The target was isopentenyl-diphosphate Delta-isomerase from Oceanospirillales.

Target sequence: MRDKVILVDTEDNPCGIEEKLAAHYNPGKRHRAFSVFIINSAGQLLLQQRAAAKYHAGGLWANSCCSHPQPDEVLAESASQRLSEEMGIDVSVEAFGTCEYQLPVSDTMTEWELDHLLIGHYDGEVFPNPDEVDNIRWADVSLIAEELRLTPERYAPWFHVIFPLFADHMKDASATARMHQG

Starting binder sequence: MKLEDFKRYLTEKEQSIVRNFMYLFRMQVMESNLKNVFDFWFRDFETERAKRLFRRWFEETLEEYRRENQ

Structure prediction before any mutation:
Amino acid sequence: MRDKVILVDTEDNPCGIEEKLAAHYNPGKRHRAFSVFIINSAGQLLLQQRAAAKYHAGGLWANSCCSHPQPDEVLAESASQRLSEEMGIDVSVEAFGTCEYQLPVSDTMTEWELDHLLIGHYDGEVFPNPDEVDNIRWADVSLIAEELRLTPERYAPWFHVIFPLFADHMKDASATARMHQG
Amino acid sequence: MKLEDFKRYLTEKEQSIVRNFMYLFRMQVMESNLKNVFDFWFRDFETERAKRLFRRWFEETLEEYRRENQ
Repeated sequence: MRDKVILVDTEDNPCGIEEKLAAHYNPGKRHRAFSVFIINSAGQLLLQQRAAAKYHAGGLWANSCCSHPQPDEVLAESASQRLSEEMGIDVSVEAFGTCEYQLPVSDTMTEWELDHLLIGHYDGEVFPNPDEVDNIRWADVSLIAEELRLTPERYAPWFHVIFPLFADHMKDASATARMHQG
Repeated sequence: MKLEDFKRYLTEKEQSIVRNFMYLFRMQVMESNLKNVFDFWFRDFETERAKRLFRRWFEETLEEYRRENQ
């Protein structure tokens, strides 16, 4: 049952456990979260359109998967489990950064998260769970950047904050690869 | 300073970046996040004049934001 969050301080030290919904009522309680970025061999990001019926940000586009580790879960394993449940894919992920944000998402709800940014690689078919995901697409980083500029309201609030970190990670990885290729 | 005051010195892409920032301010994004997003987009401005004007606009708007949200 995935109904808890781990409350954390600014340094990701656990300081309590809270019911998921209660942690999101304004002004929010800072809790551990993860955001997964799945890329294919062409360097495209797997985006999801959140199901319209979802509690908040329904119908908006976001990264491949977002969720909360439960108290007994290893972060990367929790993320892989959620990818299987939401997107029907089996992918290992690894951390590339963290980001704290506190974002109003409705009149009564706030996302206050210490968000762990995770990346994974996958080239197969995706089988999104229609209860959670209305649509998917593979998109170039440059196209996503363009859409964020031109139609920002189509993307989840947190995606505006974390996408730059992902994009910079992709640039750093490309620069490192070029330096090691001879 | 407002976008209309300096948009003639910006490309269409650069103008869209400034408009995206106006949206981010309205969403009440944390100041530290705004600064990180600023650093990300700032690199895409082509001329020194455009960079200086964008930075000046951002700093002035951030000060206004701080006052309105105290």

All structures and binding outcomes reported here were computed rather than measured.

## Trial 1: N33T

The prediction for N33T was that binding fell sharply. Binder Asn33, in helix 3, had hydrogen-bonded to the backbone of target Glu100 and contacted Val161. The variant could not be placed reliably, perhaps because the shorter threonine could not reach that backbone.

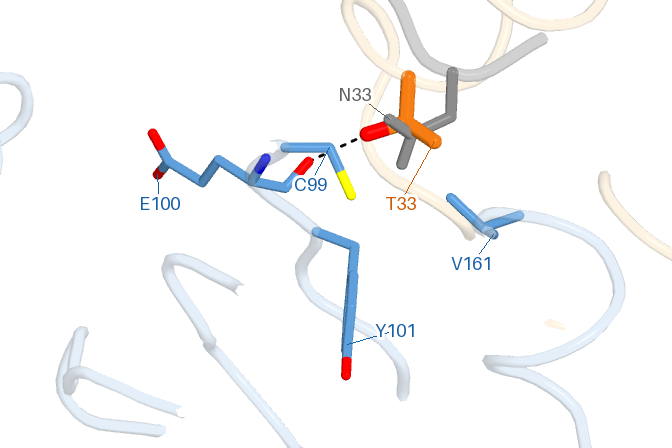
N33T near target Glu100, Tyr101 and Val161, with the old side chain gray, the new one orange and target residues blue. The close-ups each come from a single predicted structure, whose polar contacts are dashed; a bond that most other predictions lack is treated as absent in the text.

## Trial 2: N33L

With N33L, the binder was predicted to hold the target far less firmly. Leucine contacted target Tyr101 and Val161, but its nonpolar side chain could not hydrogen-bond to Glu100, and binder Asn20 lost its packing against target Arg149. Hydrophobic contact apparently could not replace the bond.

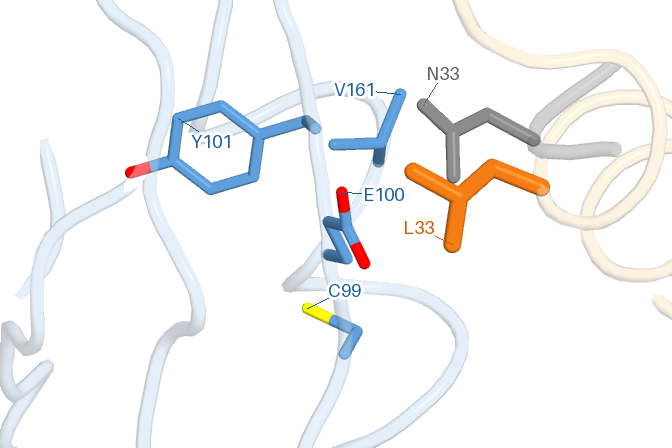
N33L near target Glu100, Tyr101 and Val161.

## Trial 3: V29M and R43Y

The V29M/R43Y form was predicted to perform better than the starting design. In the binder's loop, Val29 had contacted target Leu103, whereas the longer methionine reached Val161. In helix 3, Arg43 had formed a salt bridge with target Asp168 but lay near the like-charged Lys171; tyrosine made no lasting contact. Binder Met30 gained target Glu100, while binder Ser16 lost packing against Arg149 and Asn20 lost its hydrogen bond to the Leu148 backbone. Better hydrophobic packing or relief of repulsion could have contributed. Both substitutions were carried forward.

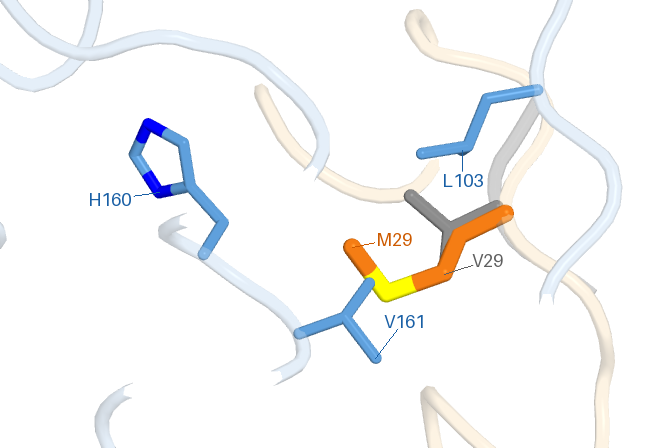
V29M near target Leu103, His160 and Val161.

## Trial 4: N33R

The N33R variant was expected to lose much of its affinity relative to the best design so far, and its position on the target was uncertain. Arginine can donate hydrogen bonds, but was probably too long to reproduce the fit of asparagine against the target's Glu100 backbone.

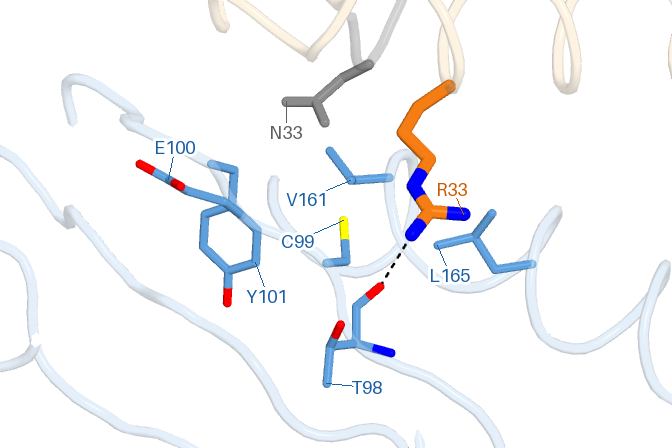
N33R near target Glu100, Tyr101 and Val161.

## Trial 5: M27L and M30F

For M27L with M30F, predicted binding was about level, and neither was kept. Binder Leu27, in helix 2, retained methionine's contacts with target Pro157 and His160. In the loop, Phe30 likewise stayed against the target strand at Glu100, Tyr101 and Gln102. Both sites seemed to accept another hydrophobic side chain.

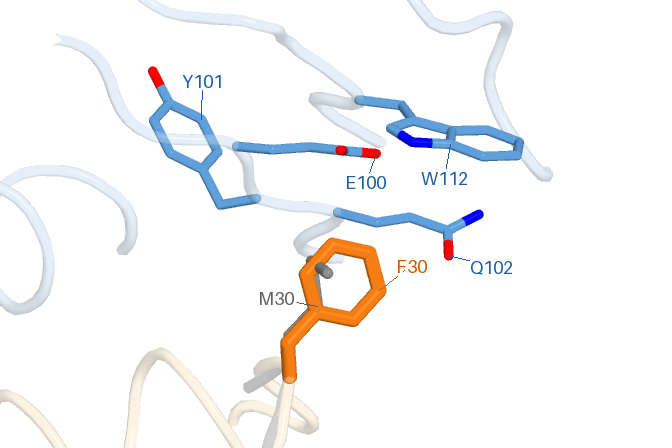
M30F near target Glu100, Tyr101, Gln102 and Trp112.

## Trial 6: S16Y and N33L

With S16Y and N33L, the modelled binder held the target far less firmly, and no dependable arrangement emerged. Binder Ser16, in helix 2, had hydrogen-bonded to target Arg149, and Asn33 to the Glu100 backbone. Because N33L alone had been very damaging, the effect of the tyrosine remained unknown.

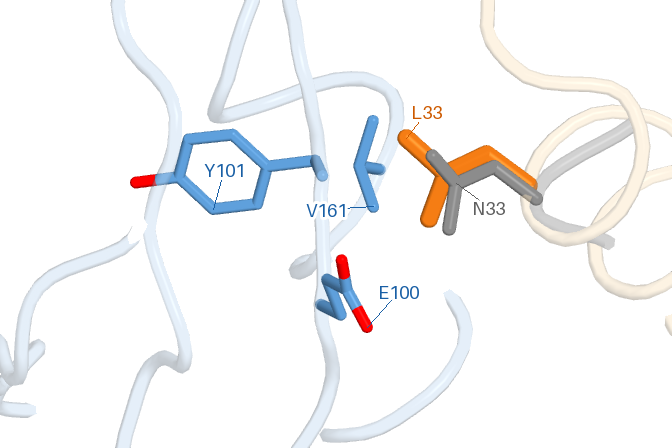
N33L near target Glu100, Tyr101 and Val161, with the variant overlaid on the earlier design's pose.

## Trial 7: M27L and Q28V

The M27L/Q28V form was predicted to perform on a par with the best design so far and was not adopted. Binder Leu27 kept target Pro157 but lost His160, and Val28 contacted Leu103 where glutamine had met Pro104. Binder Lys13 exchanged target Arg149 for Leu150 and a salt bridge with Glu146. Binder Asn20 traded packing against Arg149 for a hydrogen bond to its backbone, and Ser16 lost its bond to that residue. These shifts may have offset one another.

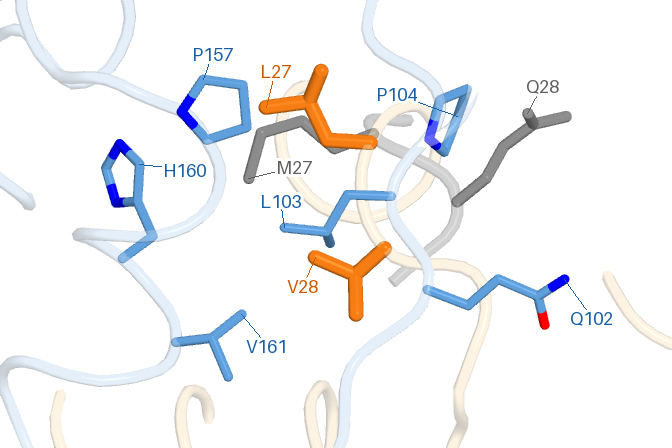
M27L and Q28V near target Leu103, Pro104, Pro157 and His160.

## Trial 8: Q28R

The Q28R variant was expected to have about the same affinity and was not kept. Arginine lay against target Pro104 as glutamine had, and its charge found no partner, suggesting that this loop position was permissive.

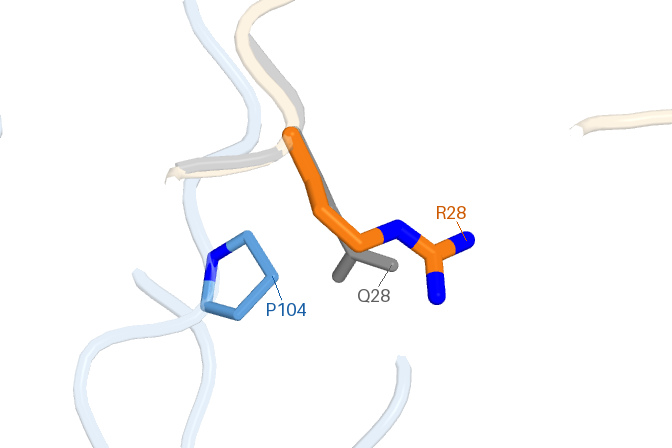
Q28R beside target Pro104.

## Trial 9: L24H and M30E

For L24H with M30E, computed binding dropped steeply. Binder His24, in helix 2, kept leucine's contact with target His160 and added a hydrogen bond to it. Binder Glu30 bonded to the target's Gln102 backbone but lost contact with Glu100. Binder Asn20 and Phe40 gained contacts, while Lys13 and Ser16 lost interactions with target Arg149, and Trp41 with Ala145. The new bonds may not have repaid the cost of burying polar groups or placing an acid near Glu100, although neither substitution was tested alone.

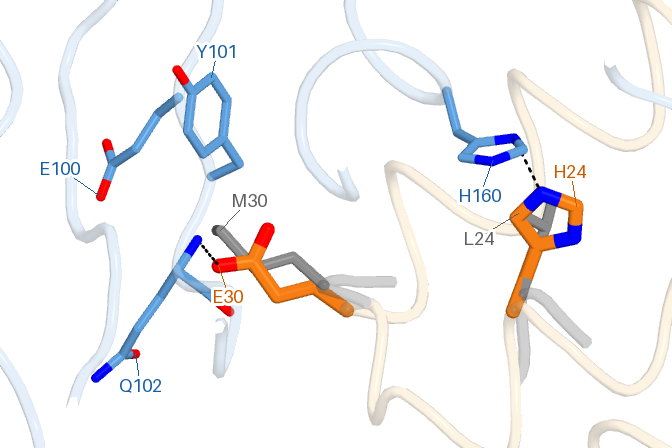
L24H and M30E near target Glu100, Tyr101, Gln102 and His160.

## Trial 10: V37L and R56E

With V37L and R56E, the binder was predicted to hold the target about as firmly, and neither was retained. Binder Val37, in helix 3, had only grazed target His160 and Pro164, whereas leucine rested against Pro164. Position 56, in helix 4, made no persistent contact with either charge. Binder Ile17 lost target Arg149 and Tyr23 lost His160, possibly cancelling any gain.

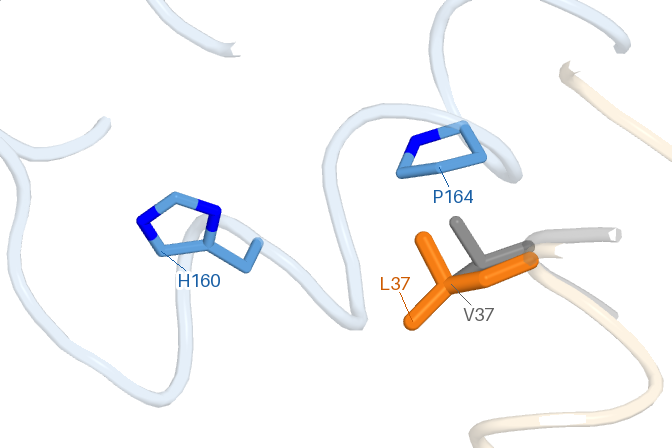
V37L near target His160 and Pro164.

## Trial 11: N20L

The N20L form was predicted to outperform the best design so far and was carried forward. Binder Asn20, in helix 2, had been touching target Arg149 without a hydrogen bond. Leucine kept that contact and added Pro152, probably because it suited the nonpolar proline ring and arginine stem. Binder Asn33 also gained target Tyr101, although binder Ile17, Tyr23 and Met30 lost packing against Arg149, His160 and Glu100, respectively.

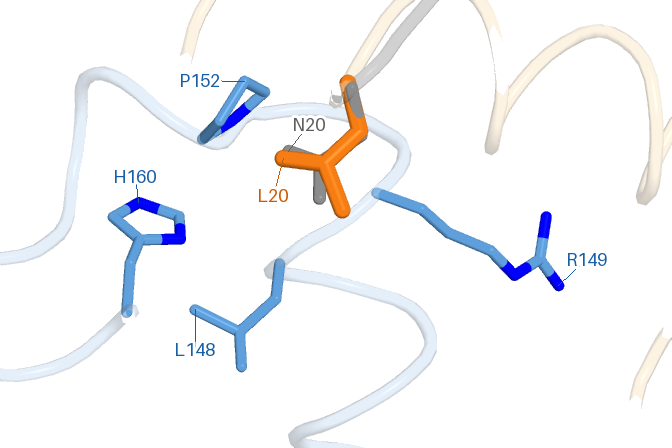
N20L near target Leu148, Arg149, Pro152 and His160.

## Trial 12: Y23E and W41Y

The Y23E/W41Y variant was expected to lose affinity and was discarded. Binder Glu23, in helix 2, kept target Pro152 but lost Glu153, which may have repelled it. In helix 3, Tyr41 kept target Arg149 but lacked tryptophan's contact with Ala145. Binder Phe40 exchanged target Phe163 for Asp168, while Ile17 regained Arg149 and Lys13 approached its like charge. Reduced aromatic coverage was a plausible cause, but could not be assigned to either substitution.

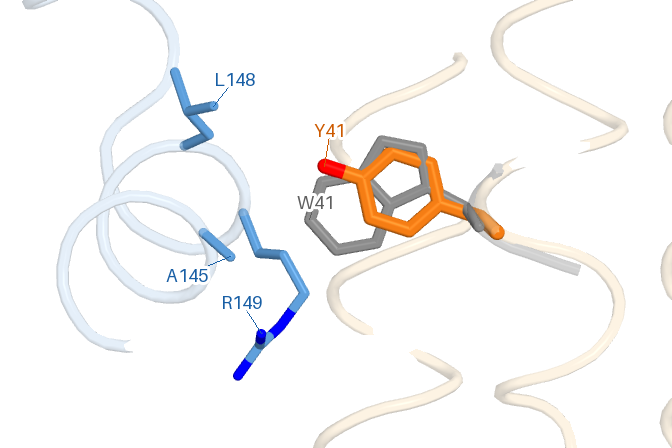
W41Y near target Ala145, Leu148 and Arg149.

## Trial 13: N33K

For N33K, predicted binding was down sharply, and the binder could not be positioned with confidence. Like arginine, the long, charged lysine probably could not fit beside target Tyr101 and Val161 while bonding to the Glu100 backbone.

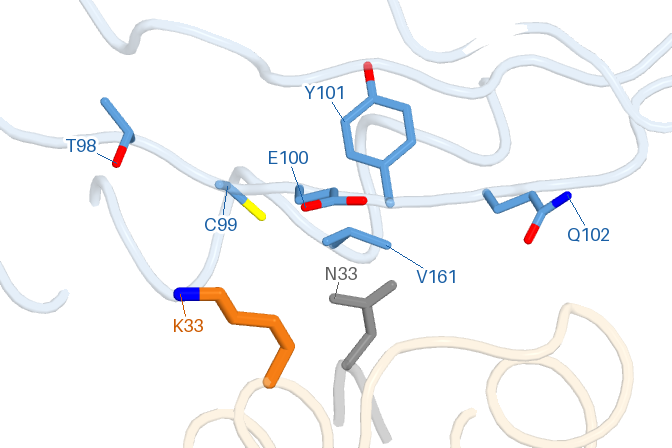
N33K near target Glu100, Tyr101 and Val161.

## Trial 14: I17Q and L20I

With I17Q and L20I, the modelled binder held the target much less firmly. Binder Gln17, in helix 2, lay against target Arg149, which isoleucine had only brushed, but Ile20 lost Arg149 and kept just Pro152. Binder Ser16 lost its bond to Arg149, Lys13 approached that residue's charge, and Asn33 lost target Tyr101. Isoleucine's branching near the backbone may have fitted position 20 poorly, though the glutamine could also have been responsible.

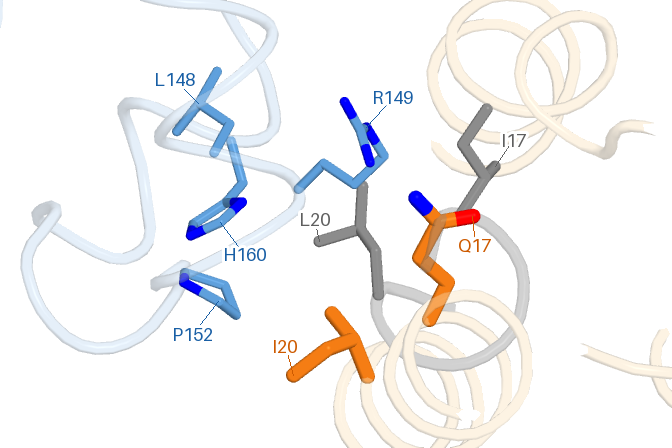
I17Q and L20I near target Leu148, Arg149 and Pro152.

## Trial 15: Y23T

The Y23T form was predicted to match the best design so far and was not adopted. Threonine kept target Pro152 and lost Glu153, suggesting that the tyrosine ring and its contact with Glu153 contributed little.

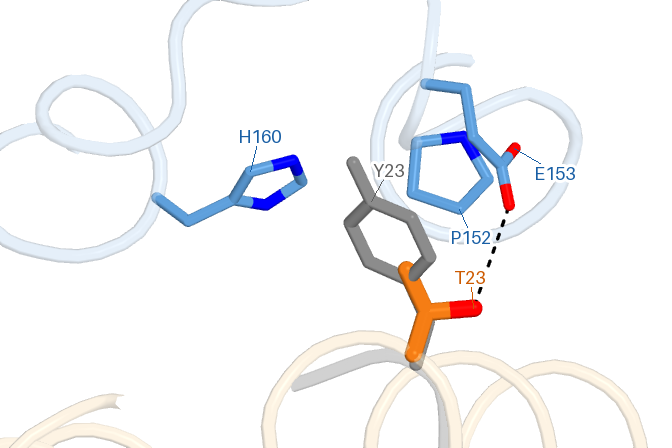
Y23T near target Pro152, Glu153 and His160.

## Trial 16: K13Q

The K13Q variant was expected to retain about the same affinity and was not kept. Glutamine contacted target Arg149 as lysine had, so a positive charge seemed unnecessary at this helix 2 position.

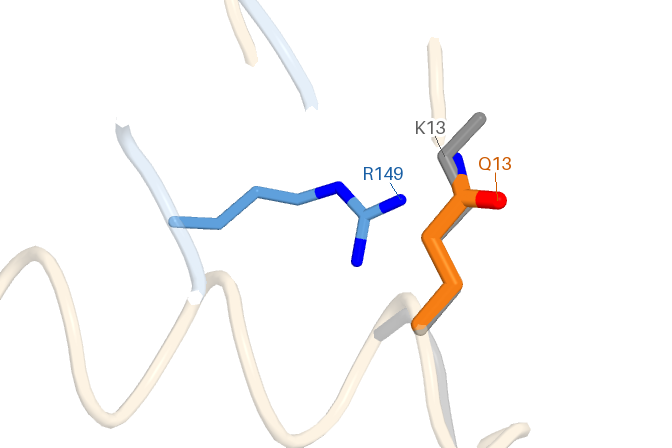
K13Q beside target Arg149.

## Trial 17: S16W and Y23L

For S16W with Y23L, predicted binding fell steeply, leaving no trustworthy model of the complex. Binder Ser16 had contacted and hydrogen-bonded to target Arg149, and Tyr23 had covered Pro152 and Glu153. Since position 23 had tolerated threonine, crowding by tryptophan was the likelier cause, but it was not isolated.

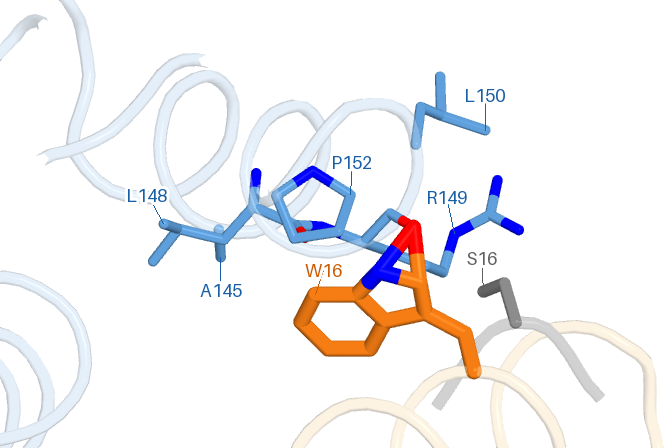
S16W near target Ala145, Leu148, Arg149, Leu150 and Pro152.

## Final design

The best design came from trial 11 and carried N20L, V29M and R43Y. It was predicted to bind far better than the starting design, with a confidently modelled interface.

Final binder sequence: MKLEDFKRYLTEKEQSIVRLFMYLFRMQMMESNLKNVFDFWFYDFETERAKRLFRRWFEETLEEYRRENQ

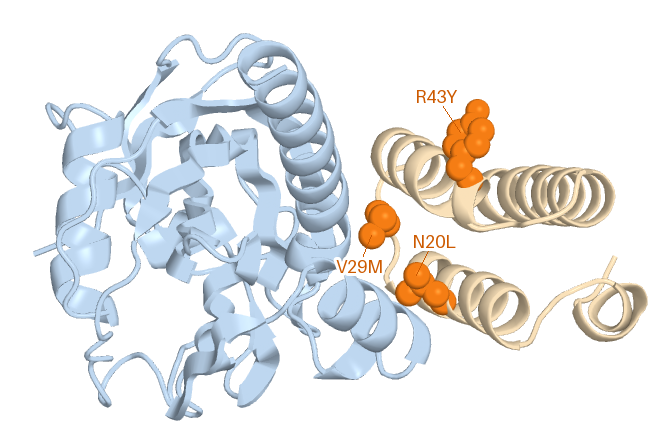
The final complex, with the target pale blue, the binder pale orange and the substituted side chains as orange spheres.

## What the predictions favored

The clearest preference was for asparagine at binder position 33, bonded to the target's Glu100 backbone beside Tyr101 and Val161. Threonine, leucine, arginine and lysine all greatly weakened predicted binding.

Around that anchor, the predictions favored nonpolar coverage. Binder Leu20 against target Arg149 and Pro152 was the only gain traced to a single substitution. Binder Met29, introduced together with Tyr43, ultimately spanned target Leu103 and Val161. Hydrophobic residues at binder positions 24, 27 and 30 covered target His160, Pro157 and the Tyr101–Gln102 strand, respectively. Binder Phe40 lay against target Phe163, Pro164 and Ala167, and Trp41 against Ala145 and Arg149. Binder positions 13, 23 and 28 tolerated some variation, and the salt bridge to target Asp168 was dispensable.

With less certainty, because the evidence came from paired substitutions, the predictions favored keeping a small serine at binder position 16 and avoiding bulky aromatics there. They also disfavored polar residues at 24 and 30, isoleucine at 20 with glutamine at 17, and an acid at 23 with a smaller ring at 41. Added hydrogen bonds did not by themselves ensure better predicted binding.